# Reshaping a nanobody interface against invasion protein IalB

The target is invasion protein IalB from Alphaproteobacteria.

Target sequence: MSVLKSVALSAVGAIFLASSAGADTFEKYGEVEGWKVFADNEKQSCLIEAVDAAENVVQMGLTSDKSAAYVGVFTKAKTDIKSGDKEAVVIDIDGDLYVGEATGMRGNITKGYSGGYVLSDDPKFVEDVAKKYIMTVFPEKEYAFSVNLAGTYKAIEMVKKCNAELNG

Starting nanobody: QVQLVESGGGLVQAGGSLRLSCAASGSISNVKAMGWYRQAPGKQRELVAAINSSGTTFYADSVKGRFTISRDNAKNTVYLQMNSLKPGDTAVYYCNLLRKSGSKYEEYWGQGTQVTVSS

A model of the two together, with the target as the first chain:
Amino acid sequence: MSVLKSVALSAVGAIFLASSAGADTFEKYGEVEGWKVFADNEKQSCLIEAVDAAENVVQMGLTSDKSAAYVGVFTKAKTDIKSGDKEAVVIDIDGDLYVGEATGMRGNITKGYSGGYVLSDDPKFVEDVAKKYIMTVFPEKEYAFSVNLAGTYKAIEMVKKCNAELNG
Amino acid sequence: QVQLVESGGGLVQAGGSLRLSCAASGSISNVKAMGWYRQAPGKQRELVAAINSSGTTFYADSVKGRFTISRDNAKNTVYLQMNSLKPGDTAVYYCNLLRKSGSKYEEYWGQGTQVTVSS
């Protein structure tokens, strides 16, 4: 469980370069309803990504064994997250709050992003990510941003197909 | 305003157990999540465990399988059952509460309770 979460976090952390700098490290697998699907051939995992006009990034995926889901949330806005902090990252999905860990500005953050991951194997978390409408990231902070979740169900299904092709 | 009062800290030998409690009072409508953080001297504060209004939980990897967070909604109280305690669990433990007031989220902290695990 924890080893798989660590692997998934590492894979997701690299994707920002692919979305903005040209995708030589990651291969675009497809796109559905505003969500881009990428294959990370080094990590043998697939993810979905959306980037808003303010360059905030949301990434979502399943671990390669499908035992857990993750949501990565990142902003270039000035935050109070300091290097080495293990502060909470909070997301609100239509009134349900989920908590994960900030990655700080060290190591896991490229090109000035701050953020972190929420990982869970709770079926409610997976259902909310796929079927609810609005996610608010950092809802308790002045740098909060909103994400329209429309299309995530279909994008997650494409990620599952993508993962099966990489593993099989 | 929300007030958070932690209790249950103390000195315990390695391998022992403690149960922390955090009671919320005041303007406690629309609580969305409660949780526990800890901070050892000279170290960063770290998230330990959290529970949302639907009962979904989070645990830091360092405590999974040893700590259990739970909530009594009737008492607006969150608990942290800490088993198999290690000297590395020594820290001040802080209760945290997130609520929604109108369109804004508010975060509240307790004063902390000391947990000391002797070898």

All structures and binding effects described here are predicted by computation rather than measured at the bench.

## CDR1, CDR2 and the target strand around Leu97

The first change is N52Y (numbering is sequential along each chain, not an antibody scheme). The binder's Asn52, in CDR2, rests against target Leu97 and hydrogen bonds to its backbone. With tyrosine, predicted affinity is far lower than for the starting design. The complex cannot be modelled reliably, so the new contacts are unknown. A short amide suits a close approach to a strand's backbone, and a bulky ring probably cannot fit the same space.

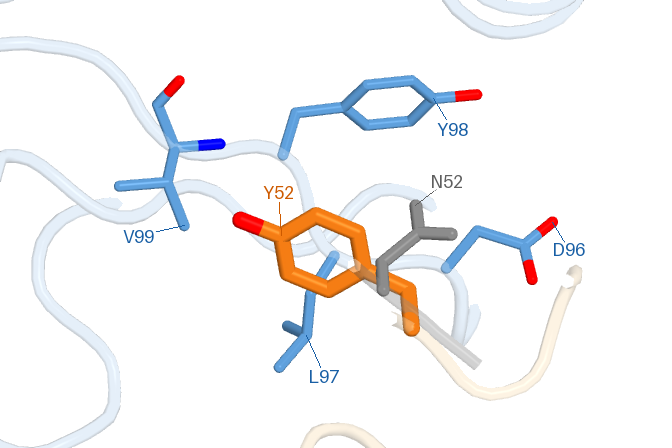
N52Y beside target Asp96 to Val99, with the old side chain in gray, the new one in orange and target residues in blue. These views use one predicted model apiece and draw its polar contacts as dashes; the discussion ignores those that don't recur across predictions.

Next comes K32Q/F58L, again on the starting design. Binder Lys32, in CDR1, touches target Leu97 and hydrogen bonds to the Gly95 backbone, while binder Phe58 lies across target Val99, Gly100 and Glu101. This design is expected to be a much weaker binder. No dependable binding geometry emerges, and the loss cannot be assigned to either change alone.

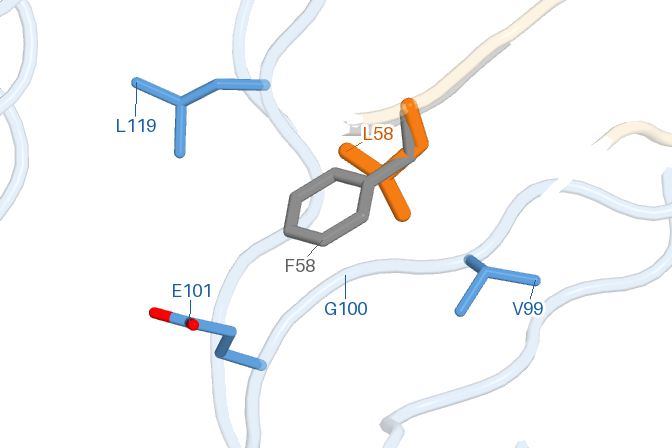
F58L, laid onto the earlier design's pose, near target Val99, Gly100, Glu101 and Leu119.

F58P changes only the ring that covers target Val99 to Glu101. It is predicted to impair binding severely, and the nanobody's placement is uncertain. Proline restricts the backbone and lacks an amide hydrogen, so distortion of this part of CDR2 may matter more than the missing ring.

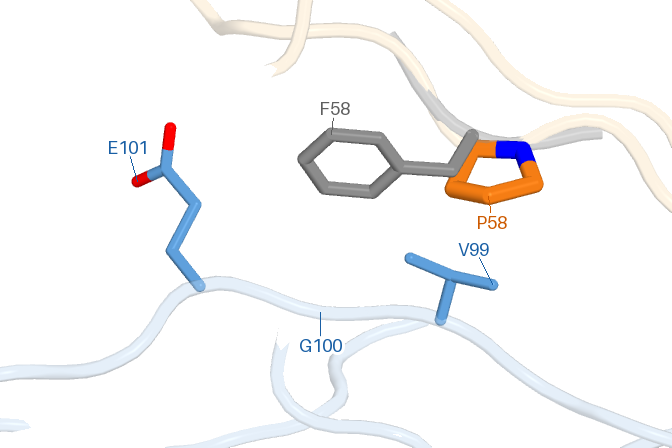
F58P, superimposed on the earlier pose, with target Val99, Gly100 and Glu101.

S54N replaces a CDR2 serine that hydrogen bonds to target Asp96 and touches Lys124. Predicted affinity is lower. There is no trustworthy model of the complex to inspect, so contacts cannot explain why this modest polar swap is costly.

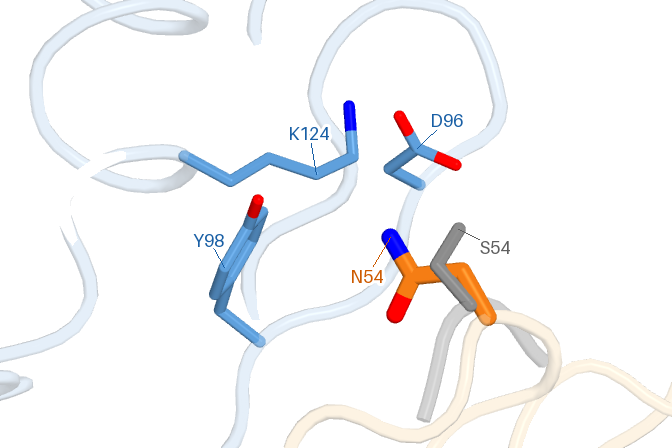
S54N with target Asp96, Tyr98 and Lys124.

## CDR3 near target Asp92 and Glu140

Y105R alters a CDR3 tyrosine that hydrogen bonds to target Asp92 and sits among Asp92, Leu97, Pro139 and Glu140. The modelled interface deteriorates sharply, leaving no well-defined arrangement of the partners. Two nearby acids evidently do not guarantee a home for a positive charge. Perhaps arginine would end up partly buried against the target's nonpolar leucine and proline.

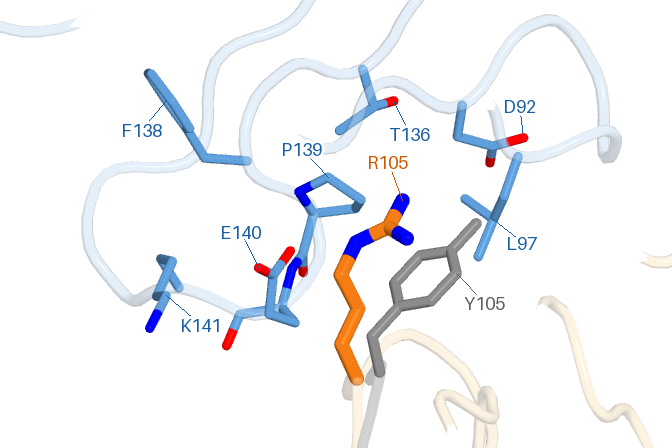
Y105R, laid onto the earlier pose, among target Asp92, Leu97, Pro139, Glu140 and Lys141.

Y105K puts lysine in place of the same tyrosine between target Asp92 and Glu140. Predicted affinity is again far lower, with no reliable pose. Similar results from differently shaped cations suggest that a long, positively charged side chain is a poor match here.

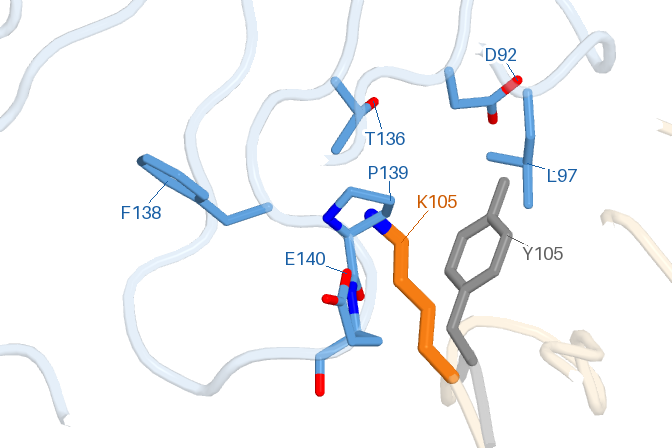
Y105K, placed on the earlier pose, near target Asp92, Leu97, Pro139 and Glu140.

## CDR2 near target Asp96 and Asp122

The starting design is still the current lead. S54H revisits the serine that contacts target Asp96 and Lys124, and predicted binding is essentially unchanged. His54 keeps a hydrogen bond to Asp96 and leans against it, but no longer touches Lys124. There seems to be room for a ring, although this one only trades contacts.

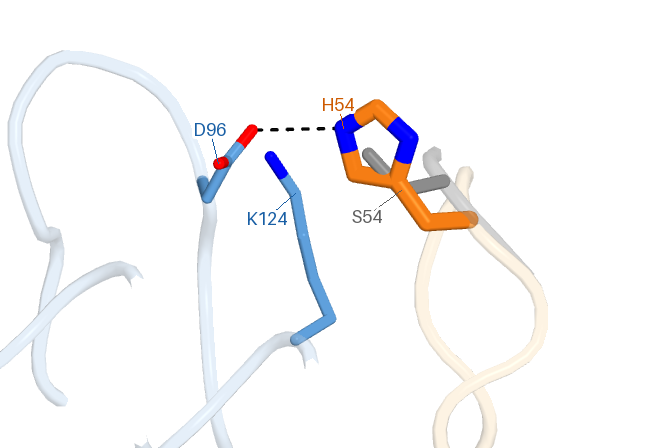
S54H next to target Asp96 and Lys124.

T56V exchanges a hydroxyl for a methyl on binder Thr56, which touches target Tyr98 and Asp122 and hydrogen bonds to the latter. The modelled interface holds steady. Val56 keeps both neighbours without the hydrogen bond, so that bond probably contributes little overall. This is common where water can satisfy the same polar groups.

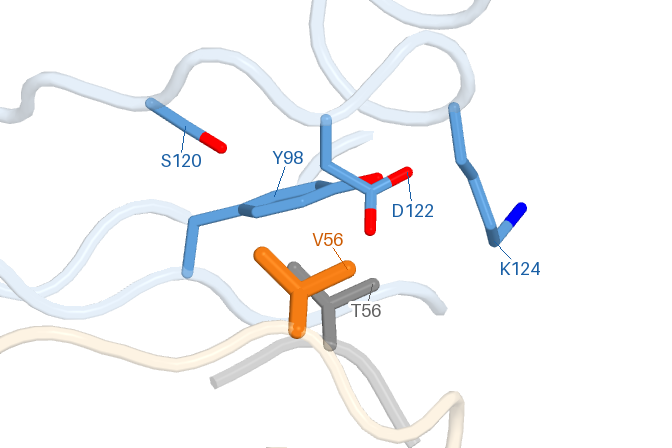
T56V with target Tyr98, Ser120, Asp122 and Lys124.

## The strand surface around target Val90, Leu97 and Val99

L98I changes a CDR3 leucine that contacts target Val90, Leu97 and Glu140. This design is expected to be a much stronger binder and becomes the current lead. Ile98 still meets Val90 and Leu97, though not Glu140 in this model, so the contacts do not explain the size of the gain. Isoleucine branches closer to the backbone, which may improve the fit against this hydrophobic patch or steady the base of CDR3.

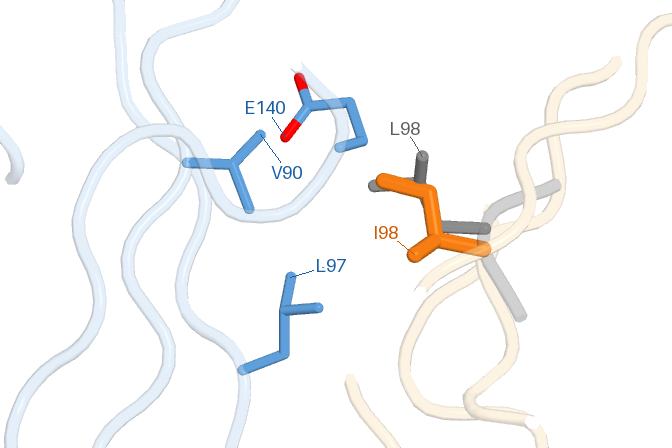
L98I with target Val90, Leu97 and Glu140.

On that background, T56W enlarges the threonine lying against target Tyr98 and hydrogen bonded to Asp122. Predicted affinity is higher, and the change is carried forward. Trp56 still touches both residues, extends to target Val99 and Ser120, and hydrogen bonds to Ser120 instead. Since valine makes no difference here, the benefit likely comes from the indole's reach and its new bond, rather than simply from removing a hydroxyl.

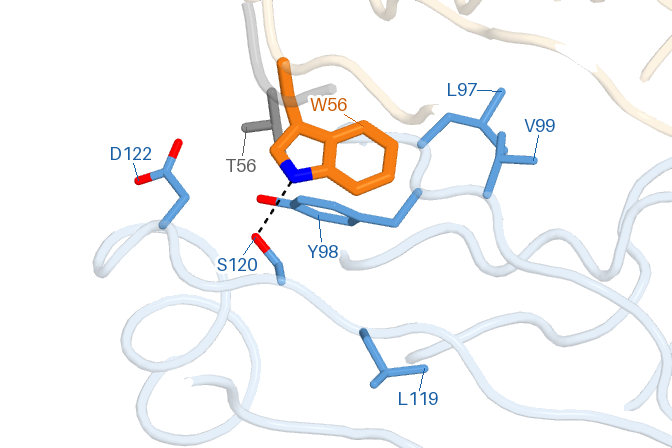
T56W among target Tyr98, Val99, Ser120 and Asp122.

A33L/F58Y follows. In the current lead, binder Ala33 in CDR1 touches target Leu97, and binder Phe58 lies against target Gly100 and Glu101. The modelled interface improves, and both changes are kept.

Leu33 now spans target Val90 and Leu97, while Tyr58 contacts Val99 and hydrogen bonds to Glu101. Elsewhere, binder Gln44 gains a hydrogen bond to target Asp85 and binder Tyr105 regains contact with Leu97. The binder's Lys32 loses its bond to the Gly95 backbone, and its Ala50 eases away from Val99. Fuller coverage of the hydrophobic patch and the added hydroxyl are both plausible contributors, and this design does not separate them.

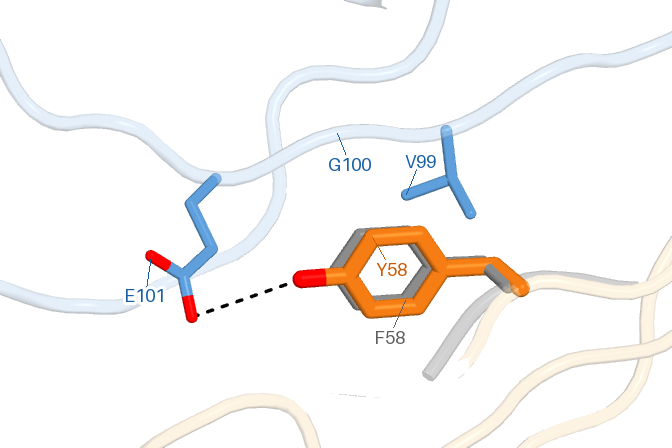
F58Y alongside target Val99, Gly100 and Glu101.

K32I/A50M changes binder Lys32, which still touches target Leu97, and binder Ala50, which only grazes target Val99. The pair is predicted to impair binding greatly and is dropped. Ile32 keeps the Leu97 contact, and Met50 and Leu33 both reach Val99. However, binder Leu47 loses Val99, Ser54 loses its bond to target Asp96, and binder Tyr37 trades its packing against target Ala88 for a backbone hydrogen bond. These scattered shifts suggest that the nanobody sits differently, without showing which change is responsible.

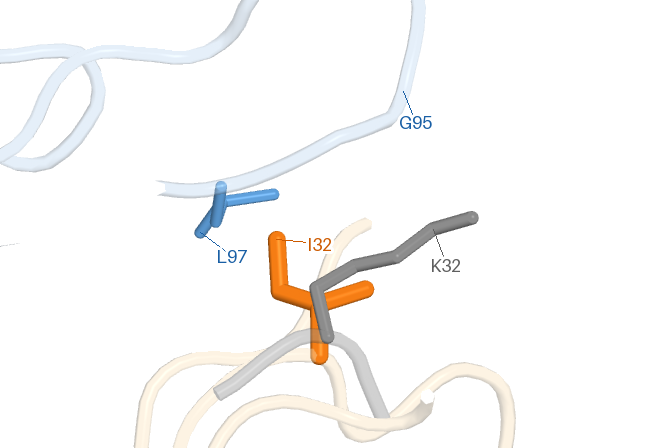
K32I near target Gly95 and Leu97.

Y58A removes the binder ring that touches target Val99 and hydrogen bonds to Glu101. Predicted affinity stays about level, and the current lead keeps its tyrosine. Ala58 hardly reaches Val99, but binder Leu33 picks up that contact, while binder Leu47 loses target Ala88. Both ring and hydrogen bond appear dispensable in this background, which hints that Leu33 matters more in the A33L/F58Y gain.

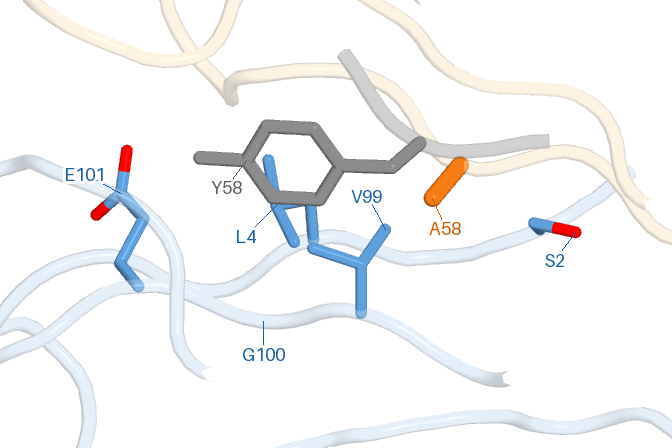
Y58A with target Val99, Gly100 and Glu101, along with Ser2 and Leu4.

## The charged edges at target Glu140 and Lys124

E107Q neutralizes a CDR3 glutamate that lies against the similarly charged target Glu140 and forms a salt bridge with Lys141. There is no appreciable effect on predicted binding, so Glu107 stays. Gln107 still touches Glu140. Removing the charge takes away both a repulsion and an attraction, and these probably cancel.

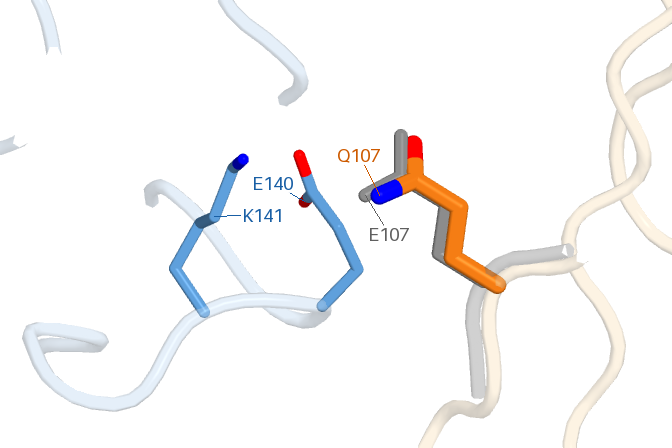
E107Q beside target Glu140 and Lys141.

S54F swaps the serine hydrogen bonded to target Asp96 for a nonpolar ring. It is predicted to improve binding and joins the current lead. Phe54 gives up the hydrogen bond but nestles against target Asp96, Tyr98 and Lys124, and binder Tyr58 gains contact with target Gly100. The tyrosine ring and the lysine's carbon chain offer nonpolar surface despite the nearby charges. Phenylalanine seems to use that surface better than the more polar histidine or asparagine.

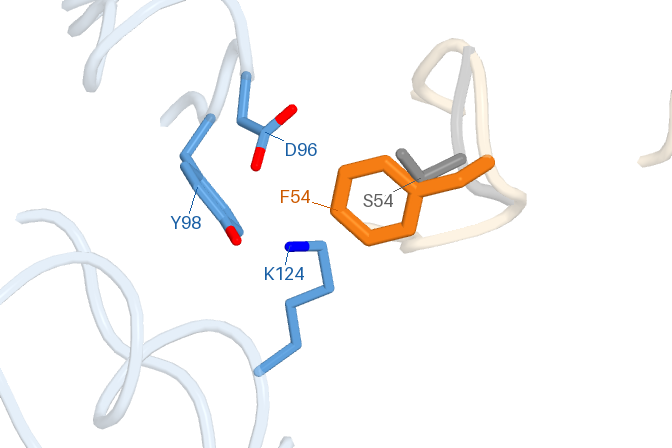
S54F among target Asp96, Tyr98 and Lys124.

## CDR2 over target Val99, and CDR3 over Pro139

Y58E puts an acid where the binder's tyrosine now rests on target Val99 and Gly100. The result is expected to be a weaker binder and is set aside. Glu58 retains only the Val99 contact. Because alanine is tolerated here, losing the ring is an unlikely explanation. A negative charge close to target Glu101 and against nonpolar Val99 is the more probable cost.

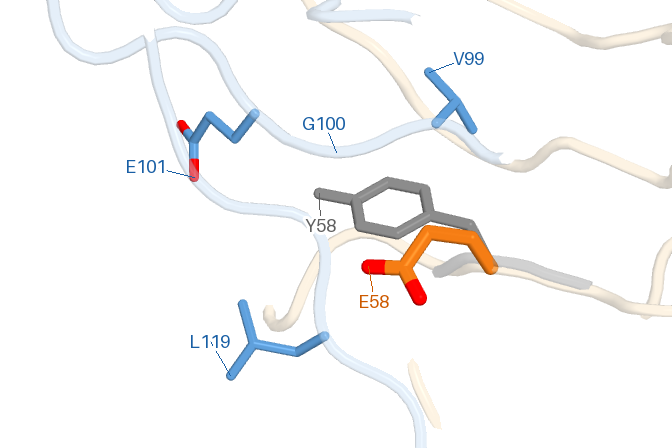
Y58E with target Val99, Gly100, Glu101 and Leu119.

A50M, now on its own, lengthens the alanine that just brushes target Val99. The modelled interface is neither better nor worse, and Ala50 remains. Met50 makes proper contact with Val99, but the binder's Leu47, Tyr37 and Ile98 lose their respective contacts with target Val99, Ala88 and Leu97. The extra bulk seems to displace as much packing as it adds. This points to K32I, alone or together with methionine, as the problem in K32I/A50M, although the background now includes Phe54.

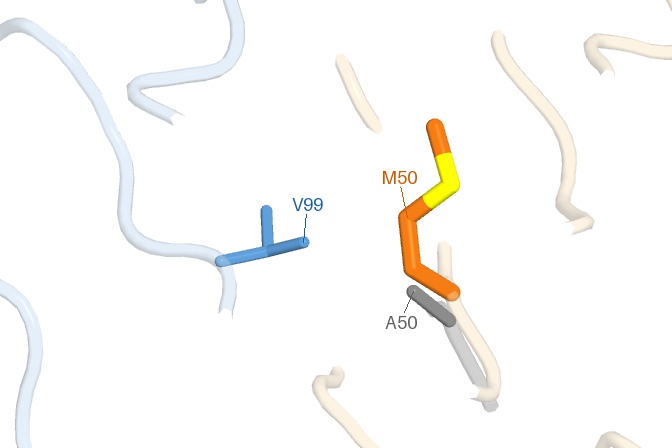
A50M beside target Val99.

Y105V shrinks the tyrosine that hydrogen bonds to target Asp92 and also touches Leu97, Pro139 and Glu140. Predicted affinity is about the same, so the current lead stands. Val105 keeps Pro139 and Glu140, binder Lys100 forms a salt bridge with target Asp92, and binder Glu107 loses its bridge to Lys141. Lys100 may be compensating for the missing hydroxyl. Allowing for the different background, the arginine and lysine results probably reflect what those residues introduce more than the absence of tyrosine.

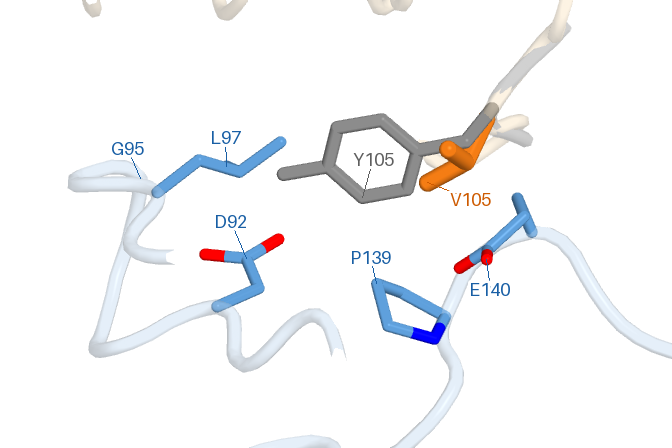
Y105V near target Asp92, Leu97, Pro139 and Glu140.

## The whole interface

The best design overall is A33L/S54F/T56W/F58Y/L98I. Its predicted affinity is far higher than that of the starting nanobody, and its interface is modelled with confidence.

Final sequence: QVQLVESGGGLVQAGGSLRLSCAASGSISNVKLMGWYRQAPGKQRELVAAINSFGWTYYADSVKGRFTISRDNAKNTVYLQMNSLKPGDTAVYYCNLIRKSGSKYEEYWGQGTQVTVSS

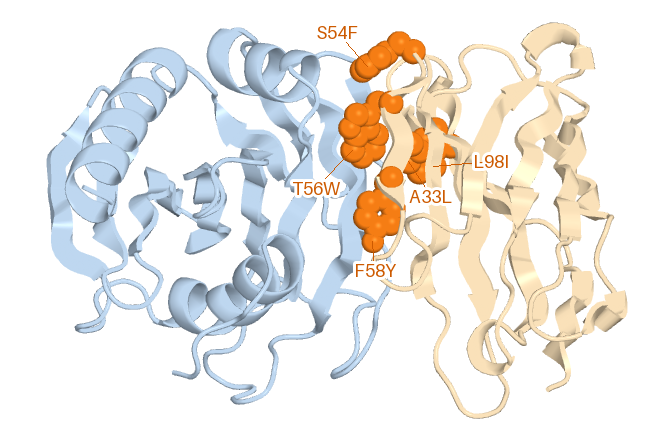
The final complex, with the target in pale blue, the binder in pale orange and the side chains that differ from the start as orange spheres.

The predictions favor well-fitted nonpolar coverage of the IalB strands around Val90, Leu97, Tyr98 and Val99. On the binder, that means branched aliphatic residues over target Val90 and Leu97: isoleucine at 98, which gives the largest single gain, and probably leucine at 33. Large aromatics at binder positions 54 and 56 suit the surface around target Tyr98, where broader contact appears to be worth more than the original hydrogen bonds to Asp96 and Asp122.

The predictions also favor keeping binder Asn52, with its bond to the target backbone, and probably Lys32, though that residue is only ever changed as part of a pair. Framework residues Tyr37, Gln44 and Leu47 contact the target between Asp85 and Ala88, but their preferences are untested. Binder positions 58, 105 and 107 are more forgiving, accepting alanine, valine and glutamine respectively, and methionine at 50 brings no net benefit.

The changes to avoid, by these predictions, are tyrosine at 52, asparagine at 54, proline or glutamate at 58, and arginine or lysine at 105. Although the site is rich in acidic residues, the modelled gains come from uncharged side chains that fit its shape.